The target is L-2-amino-thiazoline-4-carboxylic acid hydrolase from Chloroflexota.

Target sequence: MLGMPHSRRWNKLLADSHGRQAASTIMLNAQGEYQQLMAVVPSIPARTHALRNCLKTRIYPGLALYRALLEDSPDTAQTLNLVERLLRADFFSGISRGIRLMNSLPDPFPLIRPVLKMMTRQQYLPGSQMVIEDSPDCFAINTTHCFTLDVLTALNARELTTLYCKTDDWLSEALPKVHWLRTKTLARGDKLCDFRWCRYV

Starting binder: MKKYTEDEAVAELLEAAKTKGDVDSVVEVLRELAPDLTDEQEEFFRESLRSFRKHMGGSSDSSLVDFLSFILDPLGIDLDDDN

In silico complex, binder last:
Amino acid sequence: MLGMPHSRRWNKLLADSHGRQAASTIMLNAQGEYQQLMAVVPSIPARTHALRNCLKTRIYPGLALYRALLEDSPDTAQTLNLVERLLRADFFSGISRGIRLMNSLPDPFPLIRPVLKMMTRQQYLPGSQMVIEDSPDCFAINTTHCFTLDVLTALNARELTTLYCKTDDWLSEALPKVHWLRTKTLARGDKLCDFRWCRYV
Amino acid sequence: MKKYTEDEAVAELLEAAKTKGDVDSVVEVLRELAPDLTDEQEEFFRESLRSFRKHMGGSSDSSLVDFLSFILDPLGIDLDDDN
């Protein structure tokens, strides 16, 4: 049985808000949804290890949780708010030490810029990404394709996509020495996503 | 067939960084750990490690461990080479 990532943390938070019995039932159902998602070859190809890991640790756990919460209470708006809180609560698992290291520096951007370049290259199809700026002071891209949007649309959960867009906002909040800007997203119906990271002078 | 956990890969890279001294030798160790590494991934690791040495001079082993863990994650490489 493949264990769903984040289940321990999410179970604890759900127990605090819904009681232990309801939390256990929701998480058992989410685990079942997750196993079904992992057992099927995705209709949207995950061509890199990074994209397959994104399915395994981010997209499918969040979707499984969303489906299980809708079974418990079919109020979509309330469910999306709860999923957002649970996604955020465990978002930094596994990278918190690296984030603290970056924040210990007066100017972490030279260390962060290559990471941003690699992350964006692995998450987007060739030809869907246009580099707008790549300098010691800023890295900015526009992208016309979103893997998360495509996957969630194919699985009839397109409404969940904006929560994954917010993860960039959460990362930005955790890196206060790097300036973040995004004004457009494919998930909201814009023609592109416009990502911009800059050092503070 | 060799298998590496992320912790084991970080340990190998840390030892290489401490004993070999130059970035290119550490990259060679990474290629042994991840034989399917692309040229782009290799250059990312090289650039990241150079930047760390330039901006983190005199840093502790724990800082280098934290940094190596931080940059291995976005590489998105499979350290398990089972067929």
């Amino acid at each position: 049985m493949l264990g769903m990532p984040h289940s321990r943390r999410w179970n604890k938070l759900l127990a605090d808000s819904h009681g232990r019995q309801a939390a256990s039932t929701i998480m058992l159902n989410a685990q079942g949804e997750y196993q079904q998602l992992m057992a099927v070859v995705p209709s949207i190809p995950a061509r890199t290890h990074a994209l397959r890991n994104c399915l395994k640790t981010r997209i499918y756990p969040g979707l499984a949780l969303y489906r299980a919460l809708l079974e418990d209470s079919p109020d979509t708006a309330q469910t999306l708010n709860l999923v957002e809180r649970l996604l955020r609560a465990d978002f930094f698992s596994g990278i918190s030490r690296g984030i603290r290291l970056m924040n210990s520096l007066p100017d972490p951007f030279p260390l962060i810029r290559p990471v941003l370049k690699m992350m964006t290259r692995q998450q987007y199809l060739p030809g869907s990404q246009m580099v707008i700026e790549d300098s010691p002071d800023c890295f900015a891209i526009n992208t016309t394709h979103c893997f998360t949007l495509d996957v969630l649309t194919a699985l009839n959960a397109r409404e969940l996509t904006t929560l994954y867009c917010k993860t960039d906002d959460w990362l930005s909040e955790a890196l206060p020495k790097v300036h973040w800007l995004r004004t457009k997203t494919l998930a909201r119906g814009d023609k592109l996503c416009d990502f911009r990271w800059c050092r503070y002078v | 067939m060799k298998k590496y956990t992320e912790d084991e890969a970080v340990a190998e890279l840390l030892e290489a960084a401490k004993t070999k001294g130059d970035v290119d030798s550490v990259v060679e160790v990474l290629r042994e750990l991840a034989p399917d590494l692309t040229d782009e991934q290799e250059e990312f690791f090289r650039e990241s490690l150079r930047s760390f040495r330039k901006h983190m001079g005199g840093s502790s082993d724990s800082s280098l461990v934290d940094f190596l863990s931080f940059i291995l994650d976005p590489l998105g490489i499979d350290l398990d080479d089972d067929n």

Every structure and binding effect described here is a computed prediction, and none has been measured.

Round 1 makes two mutations in the binder, p.His55Phe in helix 3 and p.Gly76Tyr in the loop after helix 4. His55 rests on target Pro110, while Gly76 grazes target His49, Ala50 and Gln122. By the score, the variant is inferior to the starting design, which remains the baseline. Phe55 moves to target Leu105, and Tyr76 contacts target His49, Ala50, Asn53 and Gln123. These additions may not repay the lost Pro110 contact or glycine's flexibility.

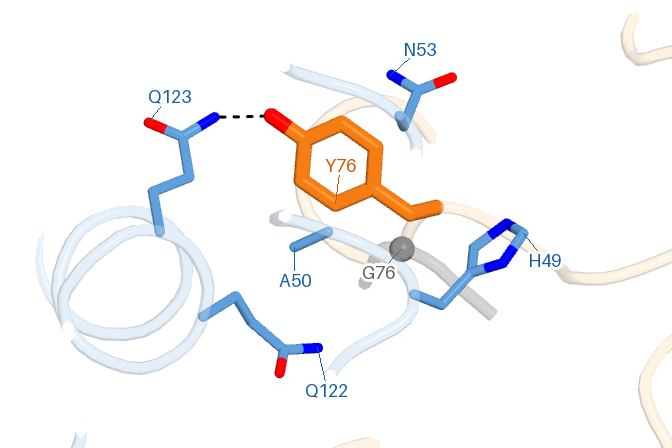
The p.Gly76Tyr site, with the old residue gray, the new one orange, and target His49, Ala50, Asn53, Gln122 and Gln123 blue. The close-ups each come from a single predicted structure, whose polar contacts are dashed; only those that persist from model to model count as bonds in the text.

Round 2 places p.Glu40Gln and p.Gln41Pro in helix 3, where Glu40 forms a salt bridge with target Arg121 and Gln41 touches target Met118. The result is far inferior by the score. The binder shifts, Gln40 meets target Met118 and Gln122, and Pro41 has no lasting partner. Both the lost charge and proline's tendency to disrupt helices are plausible causes.

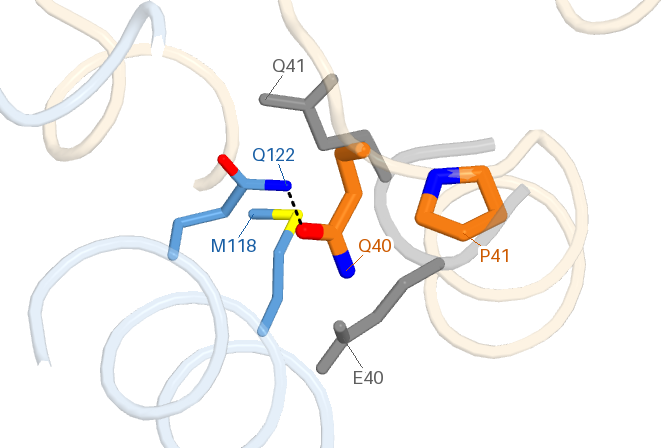
The p.Glu40Gln and p.Gln41Pro sites with target Met118 and Gln122, the old binder overlaid on the new pose.

Round 3 combines p.Met56Arg in helix 3 with p.Ser63Tyr in helix 4. Met56 lies against target Leu105, and Ser63 just reaches target Leu101. The score rates this pair inferior. Both new side chains rest on those same leucines, so the cost may come from putting charge or bulk against a hydrophobic patch.

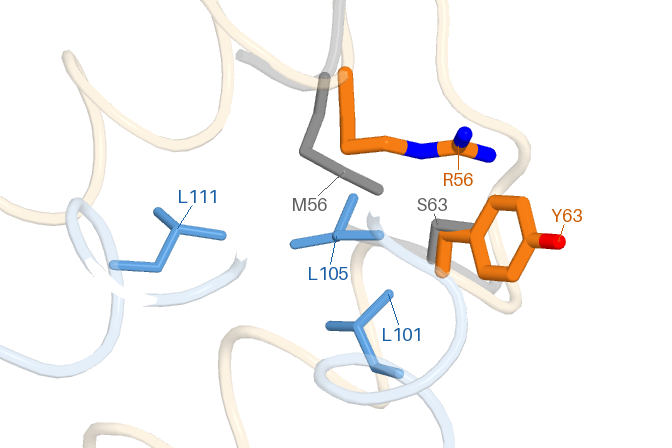
The p.Met56Arg and p.Ser63Tyr sites beside target Leu101, Leu105 and Leu111.

Round 4 tries p.Glu47Arg and p.Leu75Met. Glu47, in helix 3, leans on target Pro114, and the backbone of Leu75, in helix 4, hydrogen-bonds to target Gln122. This design scores as far inferior. It cannot be placed reliably on the target, so no contacts explain the result. Reversing a charge near target Arg113 and Lys117 could contribute.

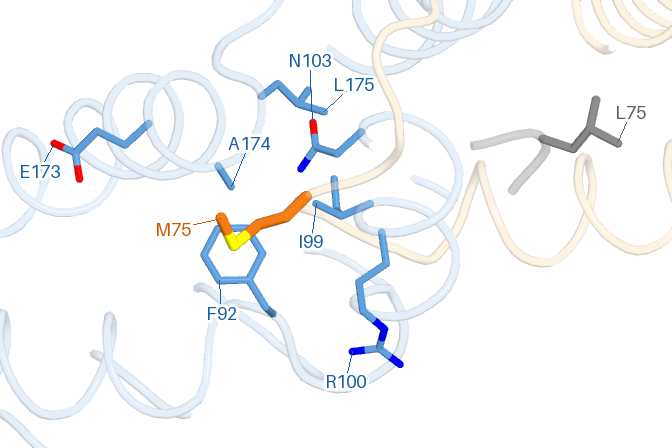
The p.Leu75Met variant overlaid on the earlier pose, with target Phe92, Ile99, Arg100 and Asn103 among the residues drawn.

Round 5 brings p.Glu47Ile and p.His55Asn to helix 3, replacing residues that touch target Pro114 and Pro110, respectively. Against the baseline, it is far inferior by the score. Ile47 keeps its partner, but Asn55 hardly reaches Pro110, and binder Phe67 loses target Leu111. Looser packing or the missing negative charge may be responsible.

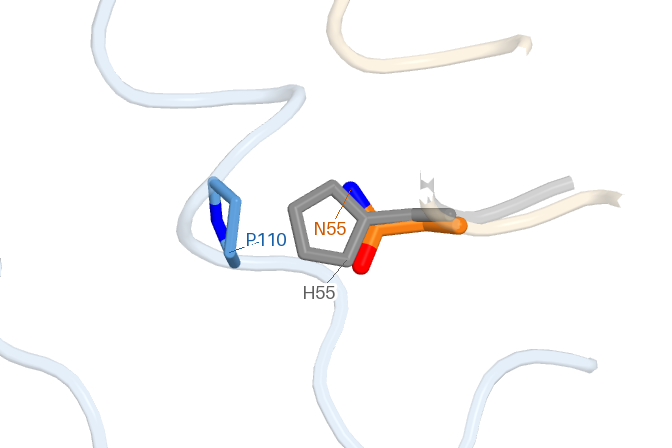
The p.His55Asn site next to target Pro110.

Round 6 introduces p.Phe44Trp in helix 3 and p.Phe70Leu in helix 4. Phe44 covers target Pro114, Val115 and Met118, while Phe70 covers target Gly98, Met102 and Val115. The score marks the variant as far inferior, and no dependable binding arrangement emerges. Tryptophan may crowd one site, or leucine may underfill the other.

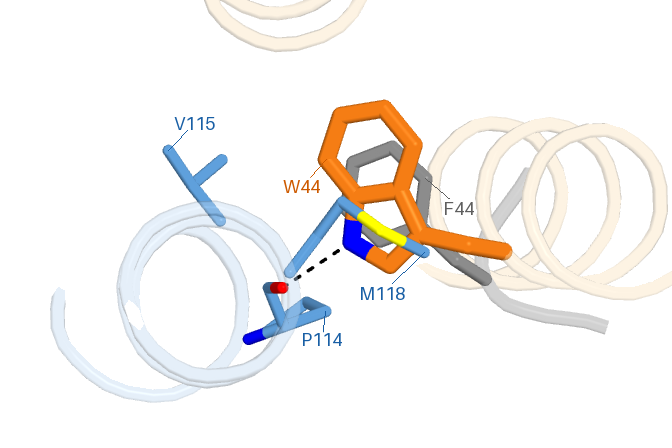
The p.Phe44Trp site with target Pro114, Val115 and Met118.

Round 7 pairs p.Phe67Asp with p.Gly76Gln. Phe67, in helix 4, sits against target Leu101 and Leu111, and Gly76 skims target His49, Ala50 and Gln122. The outcome is far inferior by the score, with the binder's position uncertain. Burying a carboxylate among leucines is probably costly, though the loop mutation may share the blame.

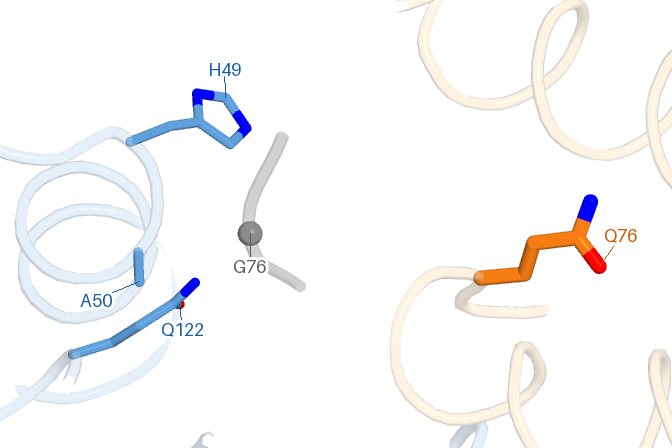
The p.Gly76Gln variant overlaid on the earlier pose, near target His49, Ala50 and Gln122.

Round 8 tests p.Ser63Met and p.Leu75His in helix 4. Ser63 brushes target Leu101, and Leu75 bonds through its backbone to target Gln122. By the score, this combination is far inferior. No trustworthy complex is predicted, perhaps because polar histidine is a poor substitute for leucine.

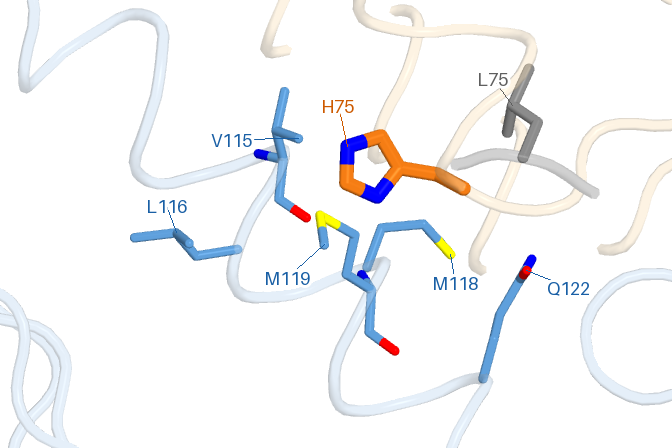
The p.Leu75His variant overlaid on the earlier pose, among target Val115, Leu116, Met118, Met119 and Gln122.

Round 9 applies p.Glu40Leu and p.Leu75Trp, changing the salt-bridge partner of target Arg121 and the residue whose backbone bonds to target Gln122. It proves far inferior by the score, and its placement is unresolved. All three replacements of binder Leu75 accompany this uncertainty, which suggests that leucine's shape matters, although none is tested alone.

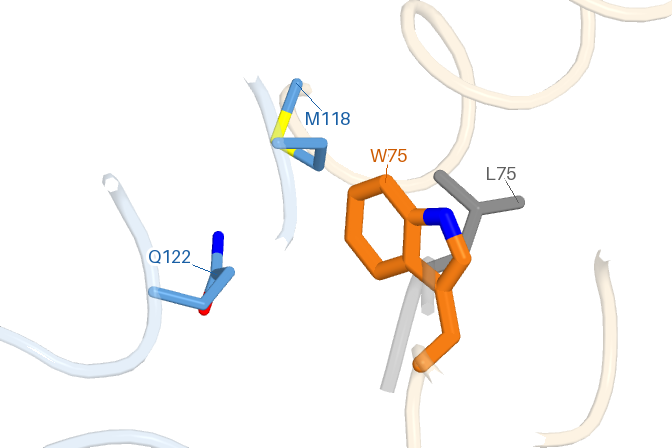
The p.Leu75Trp site beside target Met118 and Gln122.

Round 10 makes p.Phe67Tyr in helix 4 and p.Ile77Leu in the following loop. Phe67 contacts target Leu101 and Leu111, while Ile77 grazes target His49. The variant is superior by the score and becomes the baseline. Tyr67 lies against target Met102 and Leu111 and hydrogen-bonds to the Leu111 backbone. Leu77 has no steady partner, and binder Glu47 gains a salt bridge to target Lys117. Tyrosine plausibly helps by adding a polar anchor while keeping the ring, but its effect is not isolated.

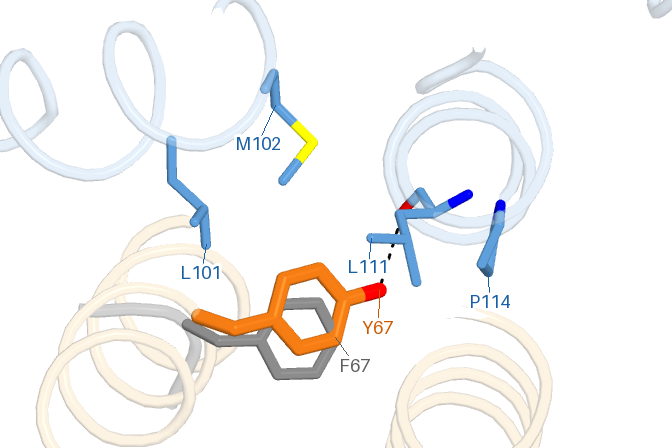
The p.Phe67Tyr site with target Leu101, Met102, Leu111 and Pro114.

Round 11 puts p.Arg50Ala and p.Ser51Ala in helix 3. Arg50 has no consistent target contact, whereas Ser51 hydrogen-bonds to the backbone of target Pro110. The score is essentially unchanged, and the baseline stays. Ala51 only brushes target Pro110 and Leu111, while binder Phe70 picks up target Ile99. The serine's hydrogen bond appears dispensable.

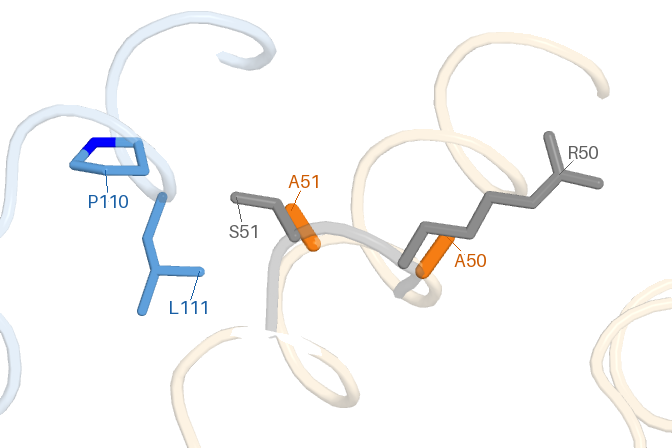
The p.Ser51Ala and p.Arg50Ala sites with target Pro110 and Leu111.

Round 12 joins p.Ser48Ala in helix 3 to p.Leu79Asn in the terminal loop. Ser48 lightly touches target Pro114, and Leu79 has no stable partner on the target. The score finds this design superior, so both mutations enter the baseline. Ala48 settles onto Pro114, while Asn79 stays unengaged. Binder Gln41 gains target Gln122, and binder Phe44 trades target Pro114 and Val115 for Lys117 and Arg121. Alanine favors helices and suits a nonpolar proline ring, which may explain the gain.

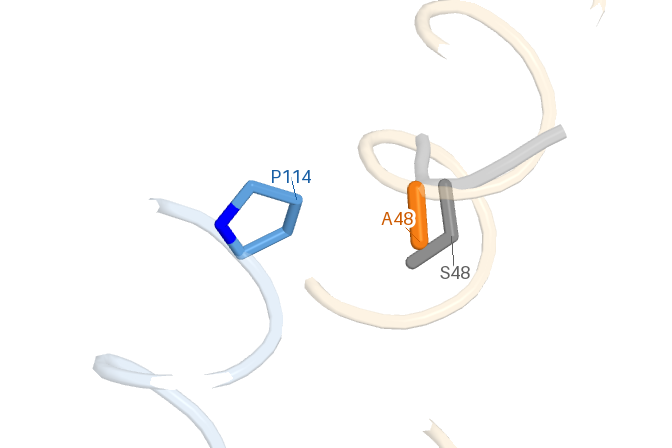
The p.Ser48Ala site beside target Pro114.

Round 13 tries p.Glu28Ala in helix 2 and p.Pro74Ala in helix 4. Glu28 makes no regular target contact, and Pro74 now rests on target Met118 and Met119. The variant is about level by the score and is not kept. Ala74 retains Met119 and bonds through its backbone to target Gln122. Binder Tyr67 and Ile71 gain contacts as Gln41 loses them, so the changes may cancel.

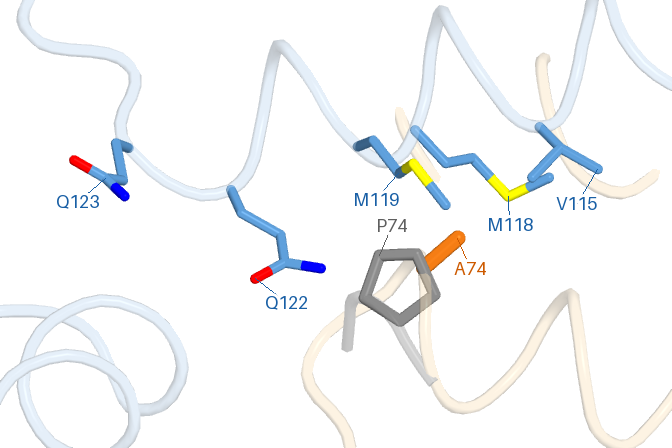
The p.Pro74Ala site among target Val115, Met118, Met119, Gln122 and Gln123.

Round 14 alters helix 4 with p.Asp66Ser and p.Tyr67Met. Asp66 forms a salt bridge with target Arg97, and Tyr67 engages target Met102 and Leu111. By the score, the pair is far inferior, and the binder finds no reliable position. Losing tyrosine's ring and hydroxyl is a likely cause, possibly compounded by the lost charge.

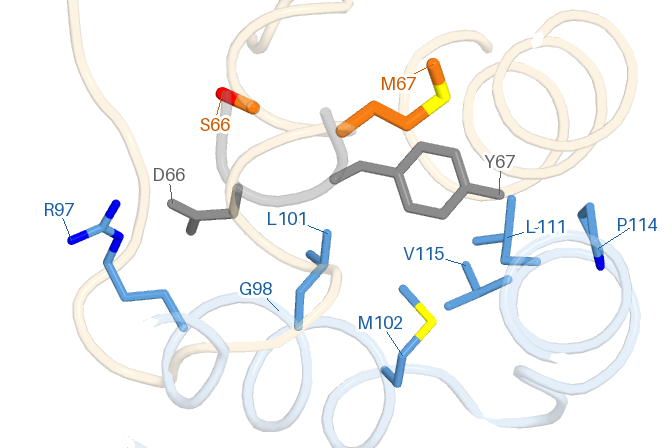
The p.Tyr67Met and p.Asp66Ser variant overlaid on the earlier pose, with target residues including Arg97, Met102 and Leu111.

Round 15 combines p.Asp66Thr with p.Pro74Ala, replacing the partner of target Arg97 and the proline against target Met118 and Met119. The score is comparable to that of the baseline, which is retained. Thr66 lies against target Arg97 and Leu101, and the Ala74 backbone bonds to target Met119 and Gln122. Since round 13 is also neutral with Ala74, the Arg97 salt bridge seems replaceable.

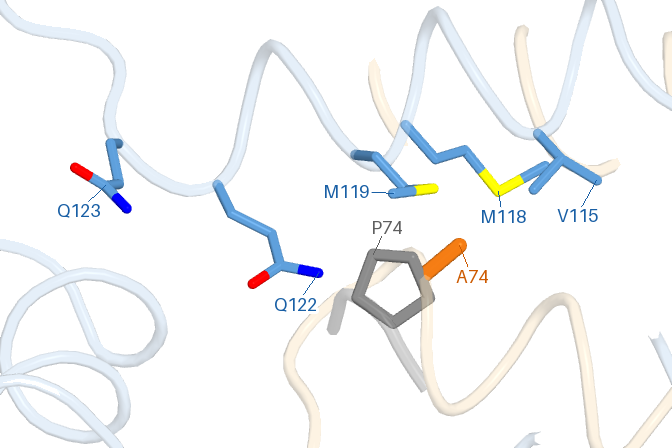
The p.Pro74Ala site in this variant, with target Val115, Met118, Met119, Gln122 and Gln123.

Round 16 makes p.Lys3Thr in the opening loop and p.Ser51Asp in helix 3. Lys3 has no persistent target contact, and Ser51 bonds to the backbone of target Pro110. This variant scores as inferior. Asp51 only skims target Pro110, Leu111 and Pro114, and binder Glu47 no longer packs against target Lys117. Because alanine is tolerated at position 51, charge beside nonpolar residues is a likelier problem than the lost bond.

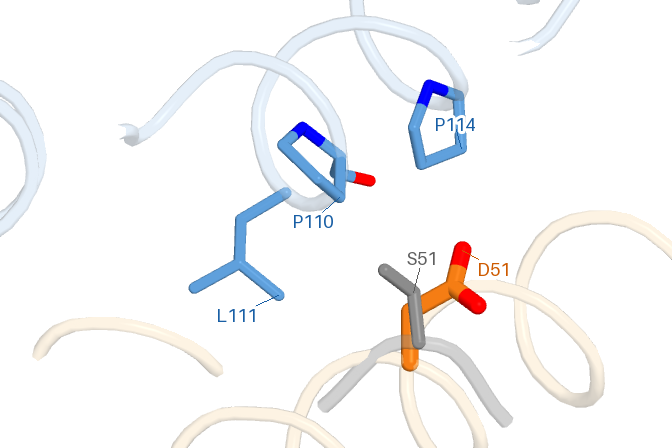
The p.Ser51Asp site near target Pro110, Leu111 and Pro114.

Round 17 tests p.Gln41Met and p.Asp66Tyr. Gln41 touches target Met118 and hydrogen-bonds to target Gln122, while Asp66 pairs with target Arg97. The result is inferior by the score. Met41 contacts target Met118, Arg121 and Gln122, and Tyr66 contacts target Arg97 and Leu101. The extra packing may not offset the lost hydrogen bond or the bulk of tyrosine.

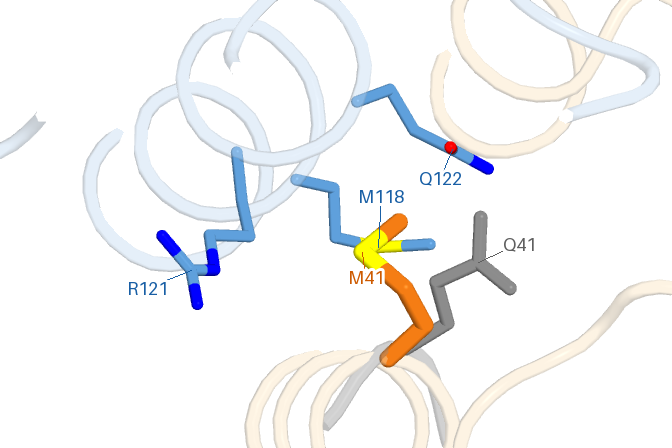
The p.Gln41Met site with target Met118, Arg121 and Gln122.

The best design is the baseline from round 12, carrying p.Ser48Ala, p.Phe67Tyr, p.Ile77Leu and p.Leu79Asn. It is far superior to the start by the score, and its interface is predicted with confidence.

Final binder: MKKYTEDEAVAELLEAAKTKGDVDSVVEVLRELAPDLTDEQEEFFREALRSFRKHMGGSSDSSLVDYLSFILDPLGLDNDDDN

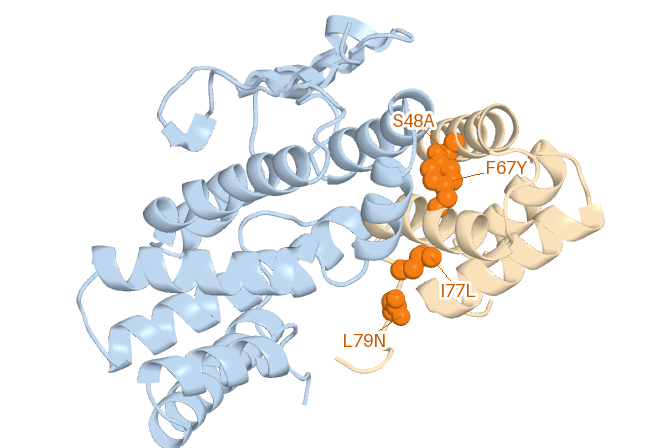
The final complex, with the target pale blue, the binder pale orange and side chains that differ from the start as orange spheres.

The predictions favor a binder whose helices 3 and 4 present a hydrophobic center with polar partners around it. Aromatic residues carry that center: Phe44 against target Lys117, Met118 and Arg121, Phe70 against target Ile95, Gly98, Ile99, Met102 and Val115, and Tyr67 bonding to the backbone of target Leu111. Alongside them, the favored design has a small Ala48 on target Pro114, His55 on target Pro110, Met56 on target Leu105 and Leu111, and Leu75 on target Met118. At the edge, acidic Glu40 and Glu47 meet the target's basic Arg121, Arg113 and Lys117, while Gln41 hydrogen-bonds to target Gln122.

The binder tolerates alanine at positions 51 and 74 and threonine at 66. The predictions argue against charge at 51, 56 or 67, proline at 41, large side chains at 63 or 76, and giving up the two glutamates, the central rings or Leu75. Because every mutation is tested with another, these preferences for single positions remain inferences.